Edits to a minibinder against a TPM domain-containing protein

The starting design was a 66-residue minibinder, with three strands and a helix, modelled against a TPM domain-containing protein. The structures and binding outcomes here are computed predictions, with no affinity measurements behind them.

Target sequence: MWNPLSLFKSSTDKLLSASDKQQLVQAIQAAEKTTSGEIRVFVESKTKNGDALATAREIFFKQKMNATQERNGVLVYVAVSEKKLAIYADQGIYDKVGVEFWYSQVQEMTAHFKTANYVQGMVQVIGALGKALTDHFPFDRVSDTNELSDEIMTGK

Starting binder sequence: QEEWKIIIRGLVADWYDDDDDEIEAFFELRSKDKILEYTLSVPEDTSLKDFIRKLKERVEEIIKEL

In silico complex, binder last:
């Protein structure tokens, strides 16, 4: 059972309102609408041991983000008090999306974060990730909610 | 002869808005029978073009010592 709200530590309540967190959840859901890829955002105050890459990598595997069938999960990790971010991607996507994309997204996110525009920076990156994932791993996710309801009603 | 592929697995950035801000790339060098892990750090404001040049230089230095 995937719960997008489980990705936000309570220590971030001073920096991200409930409305901010809901906006991020909605951005992830919209970005995943047309792809089999998975996007997750993990926000906390501080990294373990000051190593954002190792922390993001550990979260990625502990959250089983490597369990997608096409190995196309992407984690956006933010340690707000330490002012560190990381993007970590699985095997299925890192060969298909060039370093130019990843580097540009990191620089755009830091630019927003330098002016404390955390939600806008994350929403923008989530959208860009969604487009990149859709280009390489197209899938119609949203019809499942309506189709599941229709299939249950008809038994089809 | 042996060919090496460069694969970026992750990127980390700071946003303190000072001279010490960096981007650190976690990358792999892959051949047919080896996967080797390395990092490269550059100033956060390094242009994409300069980052690619530095990555290639770093990889060439690594391969020379293999």
């Amino acid at each position: 059972m995937w719960n997008p709200l489980s990705l936000f530590k309570s220590s971030t309540d001073k920096l991200l309102s409930a409305s901010d967190k809901q906006q991020l959840v909605q951005a992830i859901q919209a970005a995943e609408k047309t792809t089999s890829g998975e996007i997750r955002v993990f926000v906390e105050s501080k990294t373990k041991n000051g190593d954002a890459l190792a922390t993001a990598r550990e979260i990625f595997f502990k959250q089983k983000m490597n369990a997608t069938q096409e190995r196309n999960g992407v984690l956006v990790y933010v340690a707000v008090s330490e002012k560190k971010l990381a993007i970590y991607a699985d095997q299925g996507i890192y060969d298909k999306v060039g370093v130019e994309f990843w580097y540009s997204q990191v620089q755009e996110m830091t630019a927003h974060f330098k002016t404390a525009n955390y939600v806008q920076g994350m929403v923008q990156v989530i959208g860009a990730l969604g487009k990149a994932l859709t280009d390489h791993f197209p899938f119609d996710r949203v019809s499942d909610t309506n189709e599941l309801s229709d299939e249950i009603m008809t038994g089809k | 002869q042996e060919e090496w592929k460069i694969i970026i697995r992750g990127l980390v950035a700071d946003w303190y808005d000072d001279d010490d801000d960096e981007i650190e790339a976690f990358f792999e060098l892959r051949s047919k029978d080896k996967i080797l892990e390395y990092t490269l750090s550059v100033p956060e404001d390094t242009s994409l073009k300069d980052f690619i040049r530095k990555l290639k230089e770093r990889v060439e230095e690594i391969i020379k010592e293999l």

The binder's first strand paired with a target strand, with Arg9, Leu11, Ala13 and the loop residue Trp15 making backbone hydrogen bonds to target Ala89, Ile87, Leu85 and Lys83, respectively. The Trp15 side chain lay in a pocket that included target Leu85, Phe113 and Tyr118. Binder Ile23, Leu48 and Phe51 rested against the target helix bearing Tyr103, and binder Glu44 formed a salt bridge with target Lys114. This sequence served as the first working design, the baseline on which edits were made and judged.

Trial 1 made Asp14Leu and Trp15Arg, and computed binding went down sharply. Leu14 could not keep the salt bridge to target Lys84. Arg15 held its backbone hydrogen bond but lost the hydrophobic pocket contacts and brought a positive charge near target Lys83. Both edits probably suited this lysine-rich patch poorly.

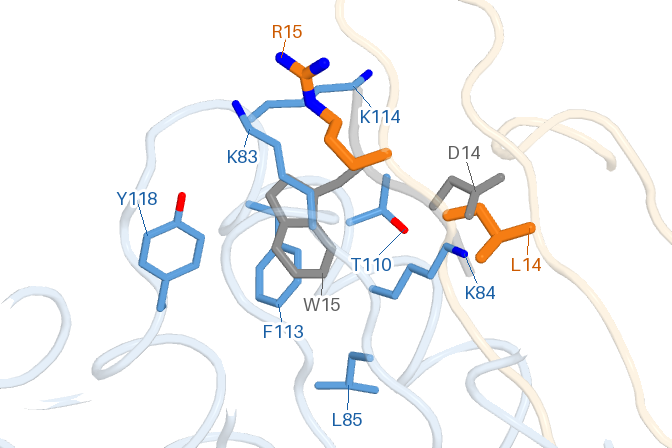
Trp15Arg and Asp14Leu near target Lys83, Lys84 and Phe113, with old side chains gray, new ones orange and target residues blue. The close-ups each come from a single predicted structure, whose polar contacts are dashed; the text counts only contacts that most of the models share.

Trial 2 combined Ile8Tyr, Asp14Glu, Pro43Ala and Glu44Asn, which were predicted to diminish binding. Tyr8 added contact with target Tyr94, and position 43 stayed peripheral. However, Glu14 lost the salt bridge to target Lys84 despite keeping its charge, and neutral Asn44 lost the one to target Lys114. Those missing ion pairs may explain the decline.

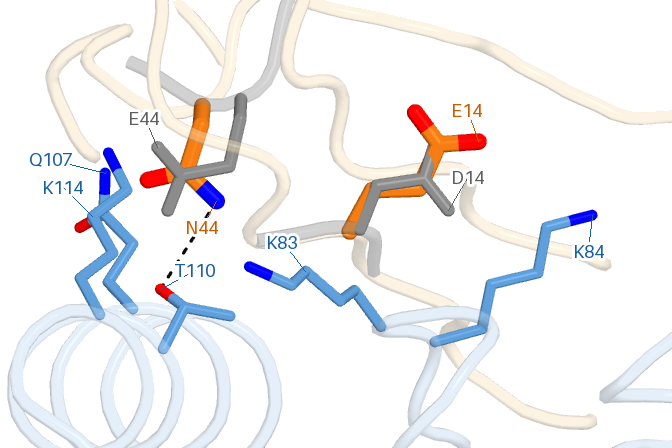
Glu44Asn and Asp14Glu with target Lys84, Gln107, Thr110 and Lys114.

With Val12Leu and Phe51Val in trial 3, computed binding went down. Leu12, in the pairing strand, touched target Ala52 and Leu53 as valine had. Val51, in the binder's helix, kept target Tyr103 but no longer reached Val99, and binder Thr46 lost a backbone hydrogen bond to target Gln107. Neither edit could be singled out.

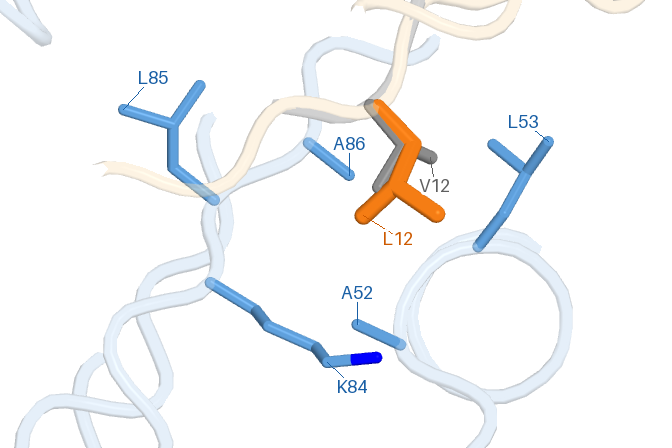
Val12Leu with target Ala52, Leu53 and Ala86.

Trial 4 introduced Ile8Trp, Leu11Val, Trp15Met and Ser47Phe, and the set was predicted to diminish binding. Trp8 gained target Tyr94, Val11 kept its partners, and Phe47 made no lasting contact. Met15 still met target Phe113 but lost Leu85 and Tyr118, suggesting that a flexible chain filled the pocket less well than a broad ring.

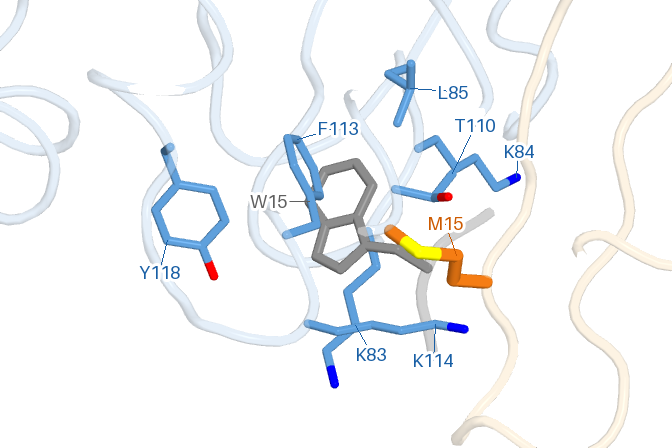
Trp15Met with target Lys83, Leu85, Phe113 and Tyr118.

Ala13Leu and Asp17Ser followed in trial 5, where computed binding went down steeply. Leu13 reached target Thr110, while binder Trp15 lost touch with target Val78 and Val80, so the larger side chain may have crowded its neighbour in the pocket. In the adjoining loop, Ser17 gave up the aspartate's contact with target Lys114.

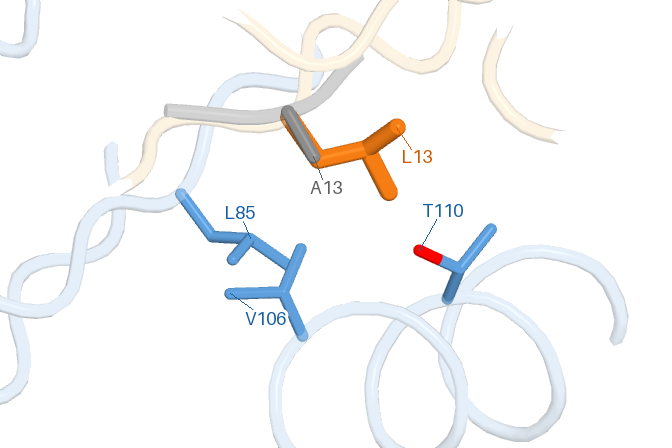
Ala13Leu with target Leu85, Val106 and Thr110.

Trial 6 tested Ile7Leu, Ile23Val, Leu48Asp and Ile52Leu, and computed binding went down. Leu7 and Leu52 kept their partners, but the shorter Val23 lost target Gln107. Asp48 lost target Tyr103 and placed a negative charge beside target Glu100, plausibly a poor trade for a hydrophobic contact.

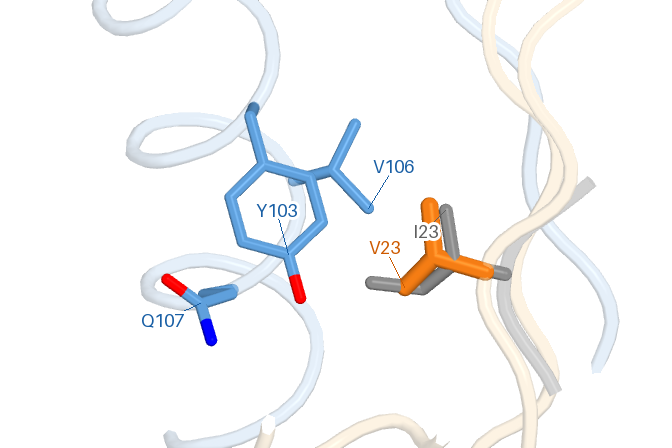
Ile23Val with target Tyr103, Val106 and Gln107.

In trial 7, Ile8Val and Trp15Tyr were predicted to boost binding. Val8 touched target Tyr94 as well as Val99. Tyr15 reached less of the pocket than tryptophan had, but kept a ring against target Leu85 and Phe113. The contacts did not clearly account for the gain. Both edits entered the working design.

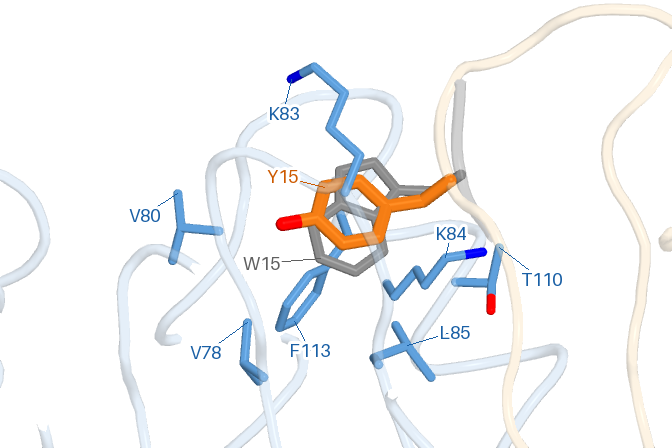
Trp15Tyr with target Lys83, Lys84, Leu85 and Phe113.

Trial 8 paired Ala13Ser with Phe51Ala, and computed binding stayed about level. The small Ser13 preserved the strand pairing and added a hydrogen bond to target Thr110. Ala51 still touched target Tyr103, suggesting that a ring was dispensable there. Neither edit was kept.

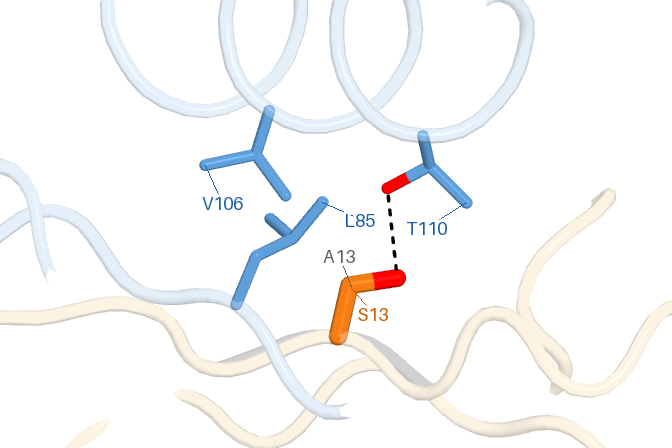
Ala13Ser with target Leu85, Val106 and Thr110.

Val12Ser, Tyr16Leu, Arg30Tyr and Leu48Ile, in trial 9, left computed binding essentially unchanged. Ser12 lost target Ala52, while Leu16 and Tyr30 gave up hydrogen bonds to the target's Glu82 backbone and Gln91, respectively. Ile48 added target Ser104, and binder Tyr15 reached more of its pocket, perhaps offsetting the losses. The working design stayed as it was.

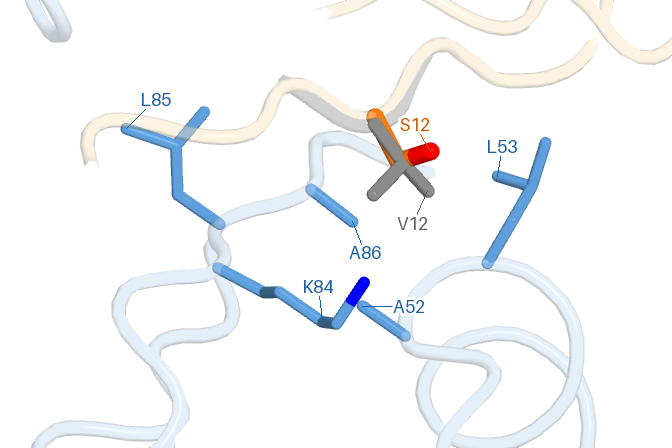
Val12Ser with target Ala52, Leu53 and Ala86.

Trial 10 made Val8Thr, Arg9Tyr, Glu24Pro and Ile52Val, and computed binding went far down. No reliable bound arrangement emerged, so the new contacts could not be read. Previously, binder Val8 had touched target Tyr94 and Val99, Arg9 had formed a salt bridge with target Asp90, and Glu24 and Ile52 had only grazed the target. Proline lacks a backbone hydrogen-bond donor and may have disrupted the binder's second strand.

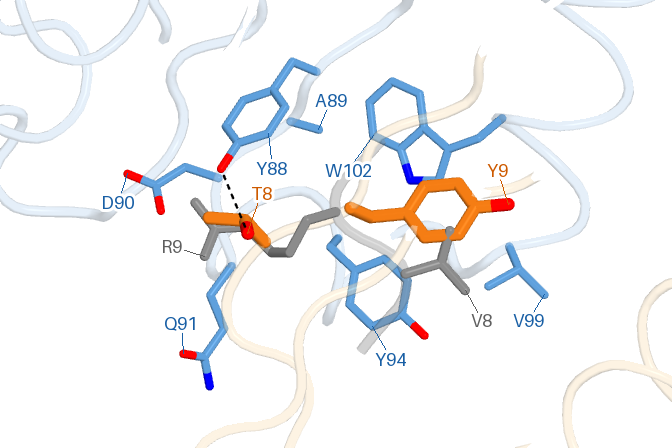
Arg9Tyr and Val8Thr with target Tyr88, Asp90, Tyr94 and Val99.

For Val8Pro, Arg9Tyr, Val12Thr and Tyr15Trp in trial 11, computed binding held roughly steady. Pro8 kept target Val99, Thr12 kept valine's partners, and Trp15 spread further across the pocket. Tyr9 lost the salt bridge to target Asp90 but lay against Tyr88 and Tyr94 and hydrogen-bonded to Arg57. Arg9Tyr was thus tolerable in this company and probably not the sole cause of the preceding drop. The set was not adopted.

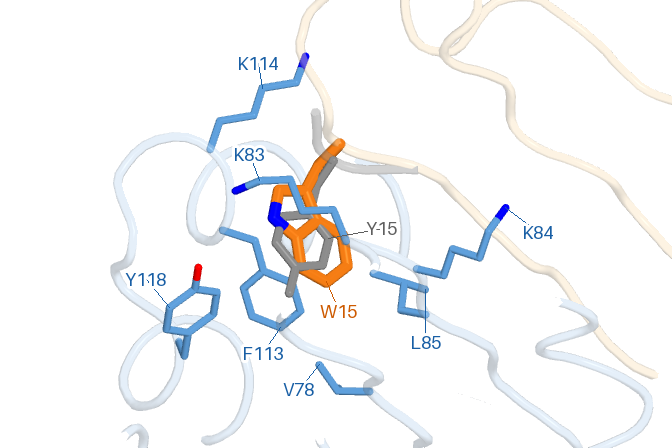
Tyr15Trp with target Leu85, Phe113, Lys114 and Tyr118.

Trial 12 brought together Ile6Tyr, Val12Ser, Ala25Ile and Phe51Ala, and computed binding went up. Tyr6 stayed off the interface, Ser12 kept target Leu53 and Ala86, and Ala51 kept target Tyr103. Ile25 reached Tyr103 from the second strand, which alanine had not, and binder Tyr15 gained a hydrogen bond to target Tyr118. Since Val12Ser and Phe51Ala had each appeared in neutral trials, the added hydrophobic contact from Ile25 was a plausible contributor, though it was not isolated. All four edits joined the working design.

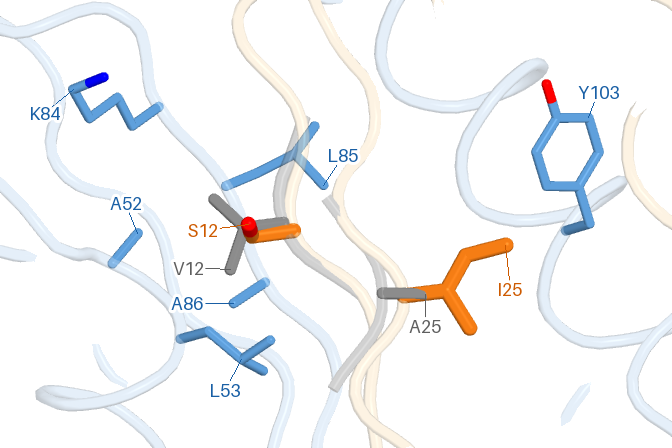
Val12Ser and Ala25Ile with target Leu53, Ala86 and Tyr103.

In trial 13, Arg9Leu, Ala13Gly, Tyr15Trp and Tyr16Thr were predicted to diminish binding. Leu9 lost the salt bridge to target Asp90, Gly13 lost side-chain contact with target Leu85, and Thr16 lost the hydrogen bond to target Glu82. Trp15 covered more of the pocket but gave up the hydrogen bond to target Tyr118. Glycine's flexibility may also have loosened the pairing strand.

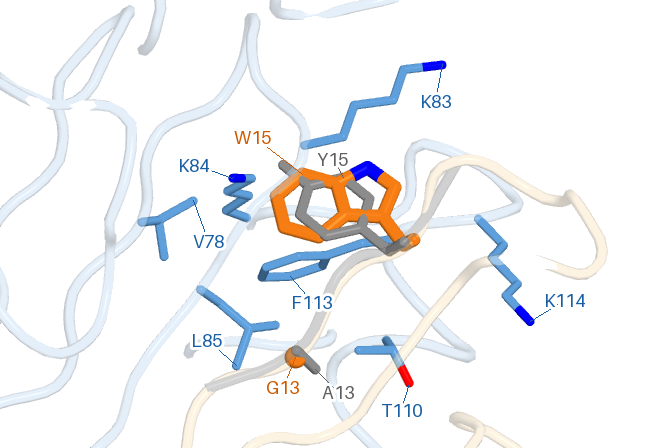
Tyr15Trp and Ala13Gly with target Val78, Leu85, Thr110 and Phe113.

Computed binding went down heavily with Ile7Val, Arg9Met, Ala13Arg and Glu44Asp in trial 14. Val7 kept target Tyr94, but Met9 lost the ion pair with target Asp90. Arg13 made hydrogen bonds to target Gln107 and Thr110 while bringing a like charge near Lys114. The shorter Asp44 lost its hydrogen bonds and its salt bridge to that lysine, and binder Asp17 lost its bridge too. Disrupted charge pairing was a likely contributor.

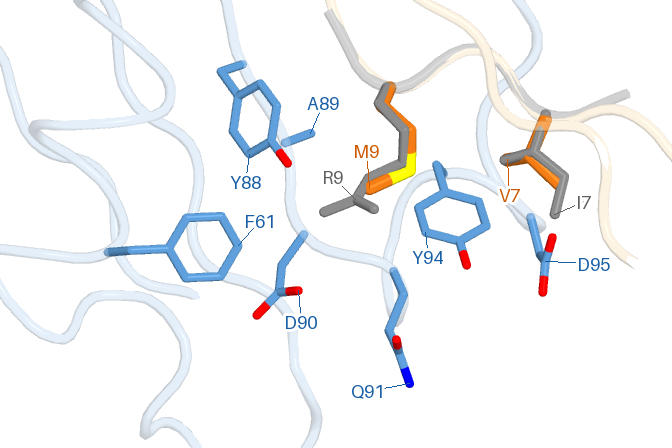
Arg9Met and Ile7Val with target Tyr88, Asp90 and Tyr94.

Trial 15 combined Ala13Gly, Tyr15Asn, Arg30Pro and Glu44Gln, and was predicted to diminish binding greatly. The small, polar Asn15 lost target Leu85, Phe113 and Tyr118, and Gly13 no longer lay against Leu85. Pro30 lost the hydrogen bond to target Tyr94, while Gln44 kept its hydrogen bonds but not the salt bridge to target Lys114. The underfilled pocket was one of several plausible causes.

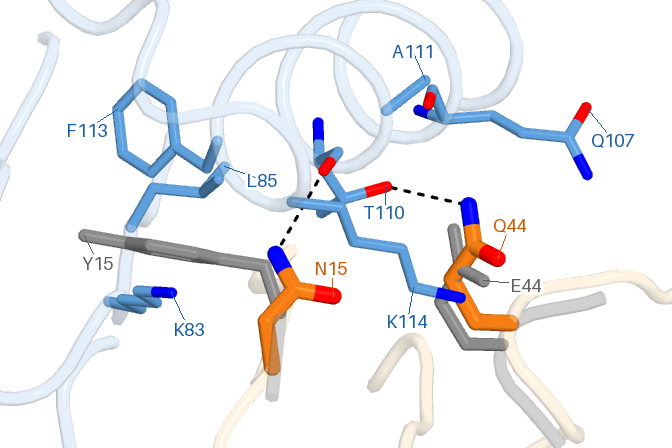
Tyr15Asn and Glu44Gln with target Leu85, Gln107, Phe113 and Lys114.

Lys5Thr, Val8Trp, Tyr15Leu and Leu48Thr made up trial 16, and computed binding went down markedly. Thr5 stayed clear of the target, Trp8 added target Tyr94, and Thr48 kept leucine's partners. Leu15 lost target Leu85, Phe113 and Tyr118, and neighbouring Tyr16 lost its hydrogen bond to target Glu82. Hydrophobicity alone seemed insufficient for this pocket.

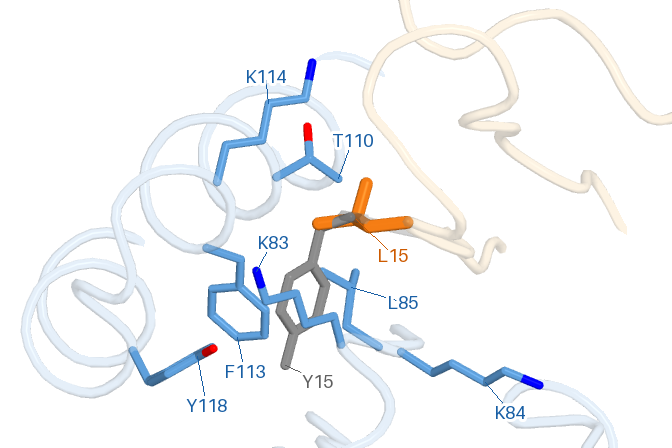
Tyr15Leu with target Lys83, Leu85, Phe113 and Tyr118.

Trial 17 made Ile7Val, Tyr15Phe, Asp17Asn and Leu48Pro, with little change in computed binding. Phe15 kept tyrosine's pocket contacts apart from the hydrogen bond to target Tyr118, suggesting that the ring mattered more than the hydroxyl. Val7 lost target Tyr94, Asn17 touched target Lys114 without a salt bridge, and Pro48 retained target Glu100 and Tyr103. These edits were not kept.

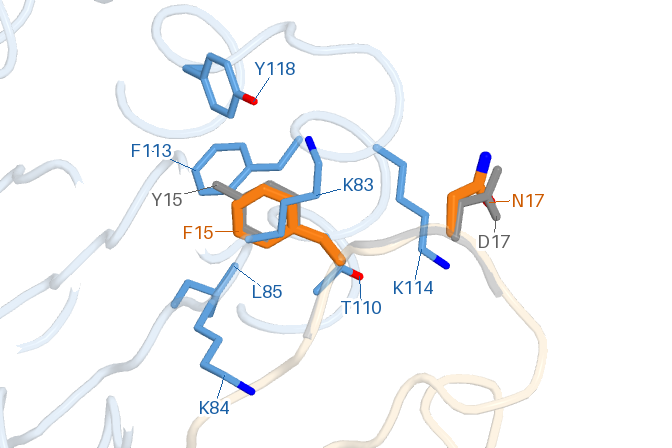
Tyr15Phe and Asp17Asn with target Leu85, Phe113, Lys114 and Tyr118.

The best design was the one from trial 12, carrying Ile6Tyr, Ile8Val, Val12Ser, Trp15Tyr, Ala25Ile and Phe51Ala. It was predicted to bind better than the start, and its interface was modelled with confidence.

Final binder sequence: QEEWKYIVRGLSADYYDDDDDEIEIFFELRSKDKILEYTLSVPEDTSLKDAIRKLKERVEEIIKEL

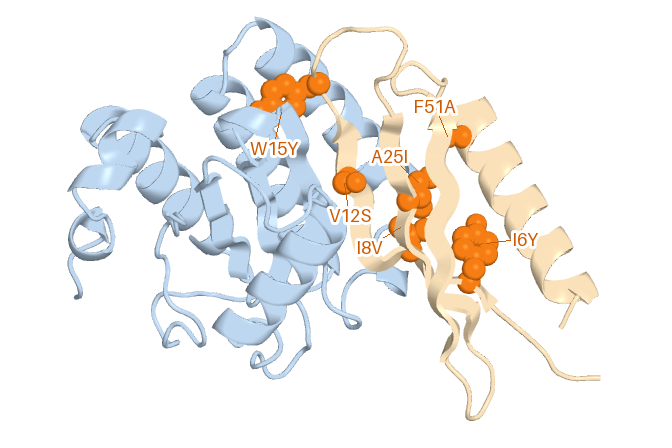
The whole final complex, with the target pale blue, the binder pale orange and side chains that differ from the start as orange spheres.

Although every trial changed several residues at once, the predictions favored a consistent pattern: a binder strand paired with target Lys83 to Ala89, ending in an aromatic ring at position 15 against target Leu85 and Phe113. Tyrosine, phenylalanine and tryptophan could all serve there, whereas arginine, methionine, asparagine and leucine appeared only in designs with poorer computed binding. Nearby, the predictions favored alanine or serine at binder position 13 over glycine or a bulky residue, and valine, serine or threonine at position 12. They also favored Asp14 facing target Lys84 and Glu44 facing target Lys114, where even charge-preserving swaps lost the salt bridges.

Against the target helix around Val99, Tyr103 and Val106, the predictions favored nonpolar side chains at binder positions 8, 11, 23, 25 and 48, with alanine sufficient at 51. At position 9, they accepted arginine paired with target Asp90 or tyrosine against target Tyr88 and Tyr94. They argued for avoiding positive charge near target Lys83 and Lys114, negative charge beside target Glu100 and, more tentatively, proline in the binder's second strand.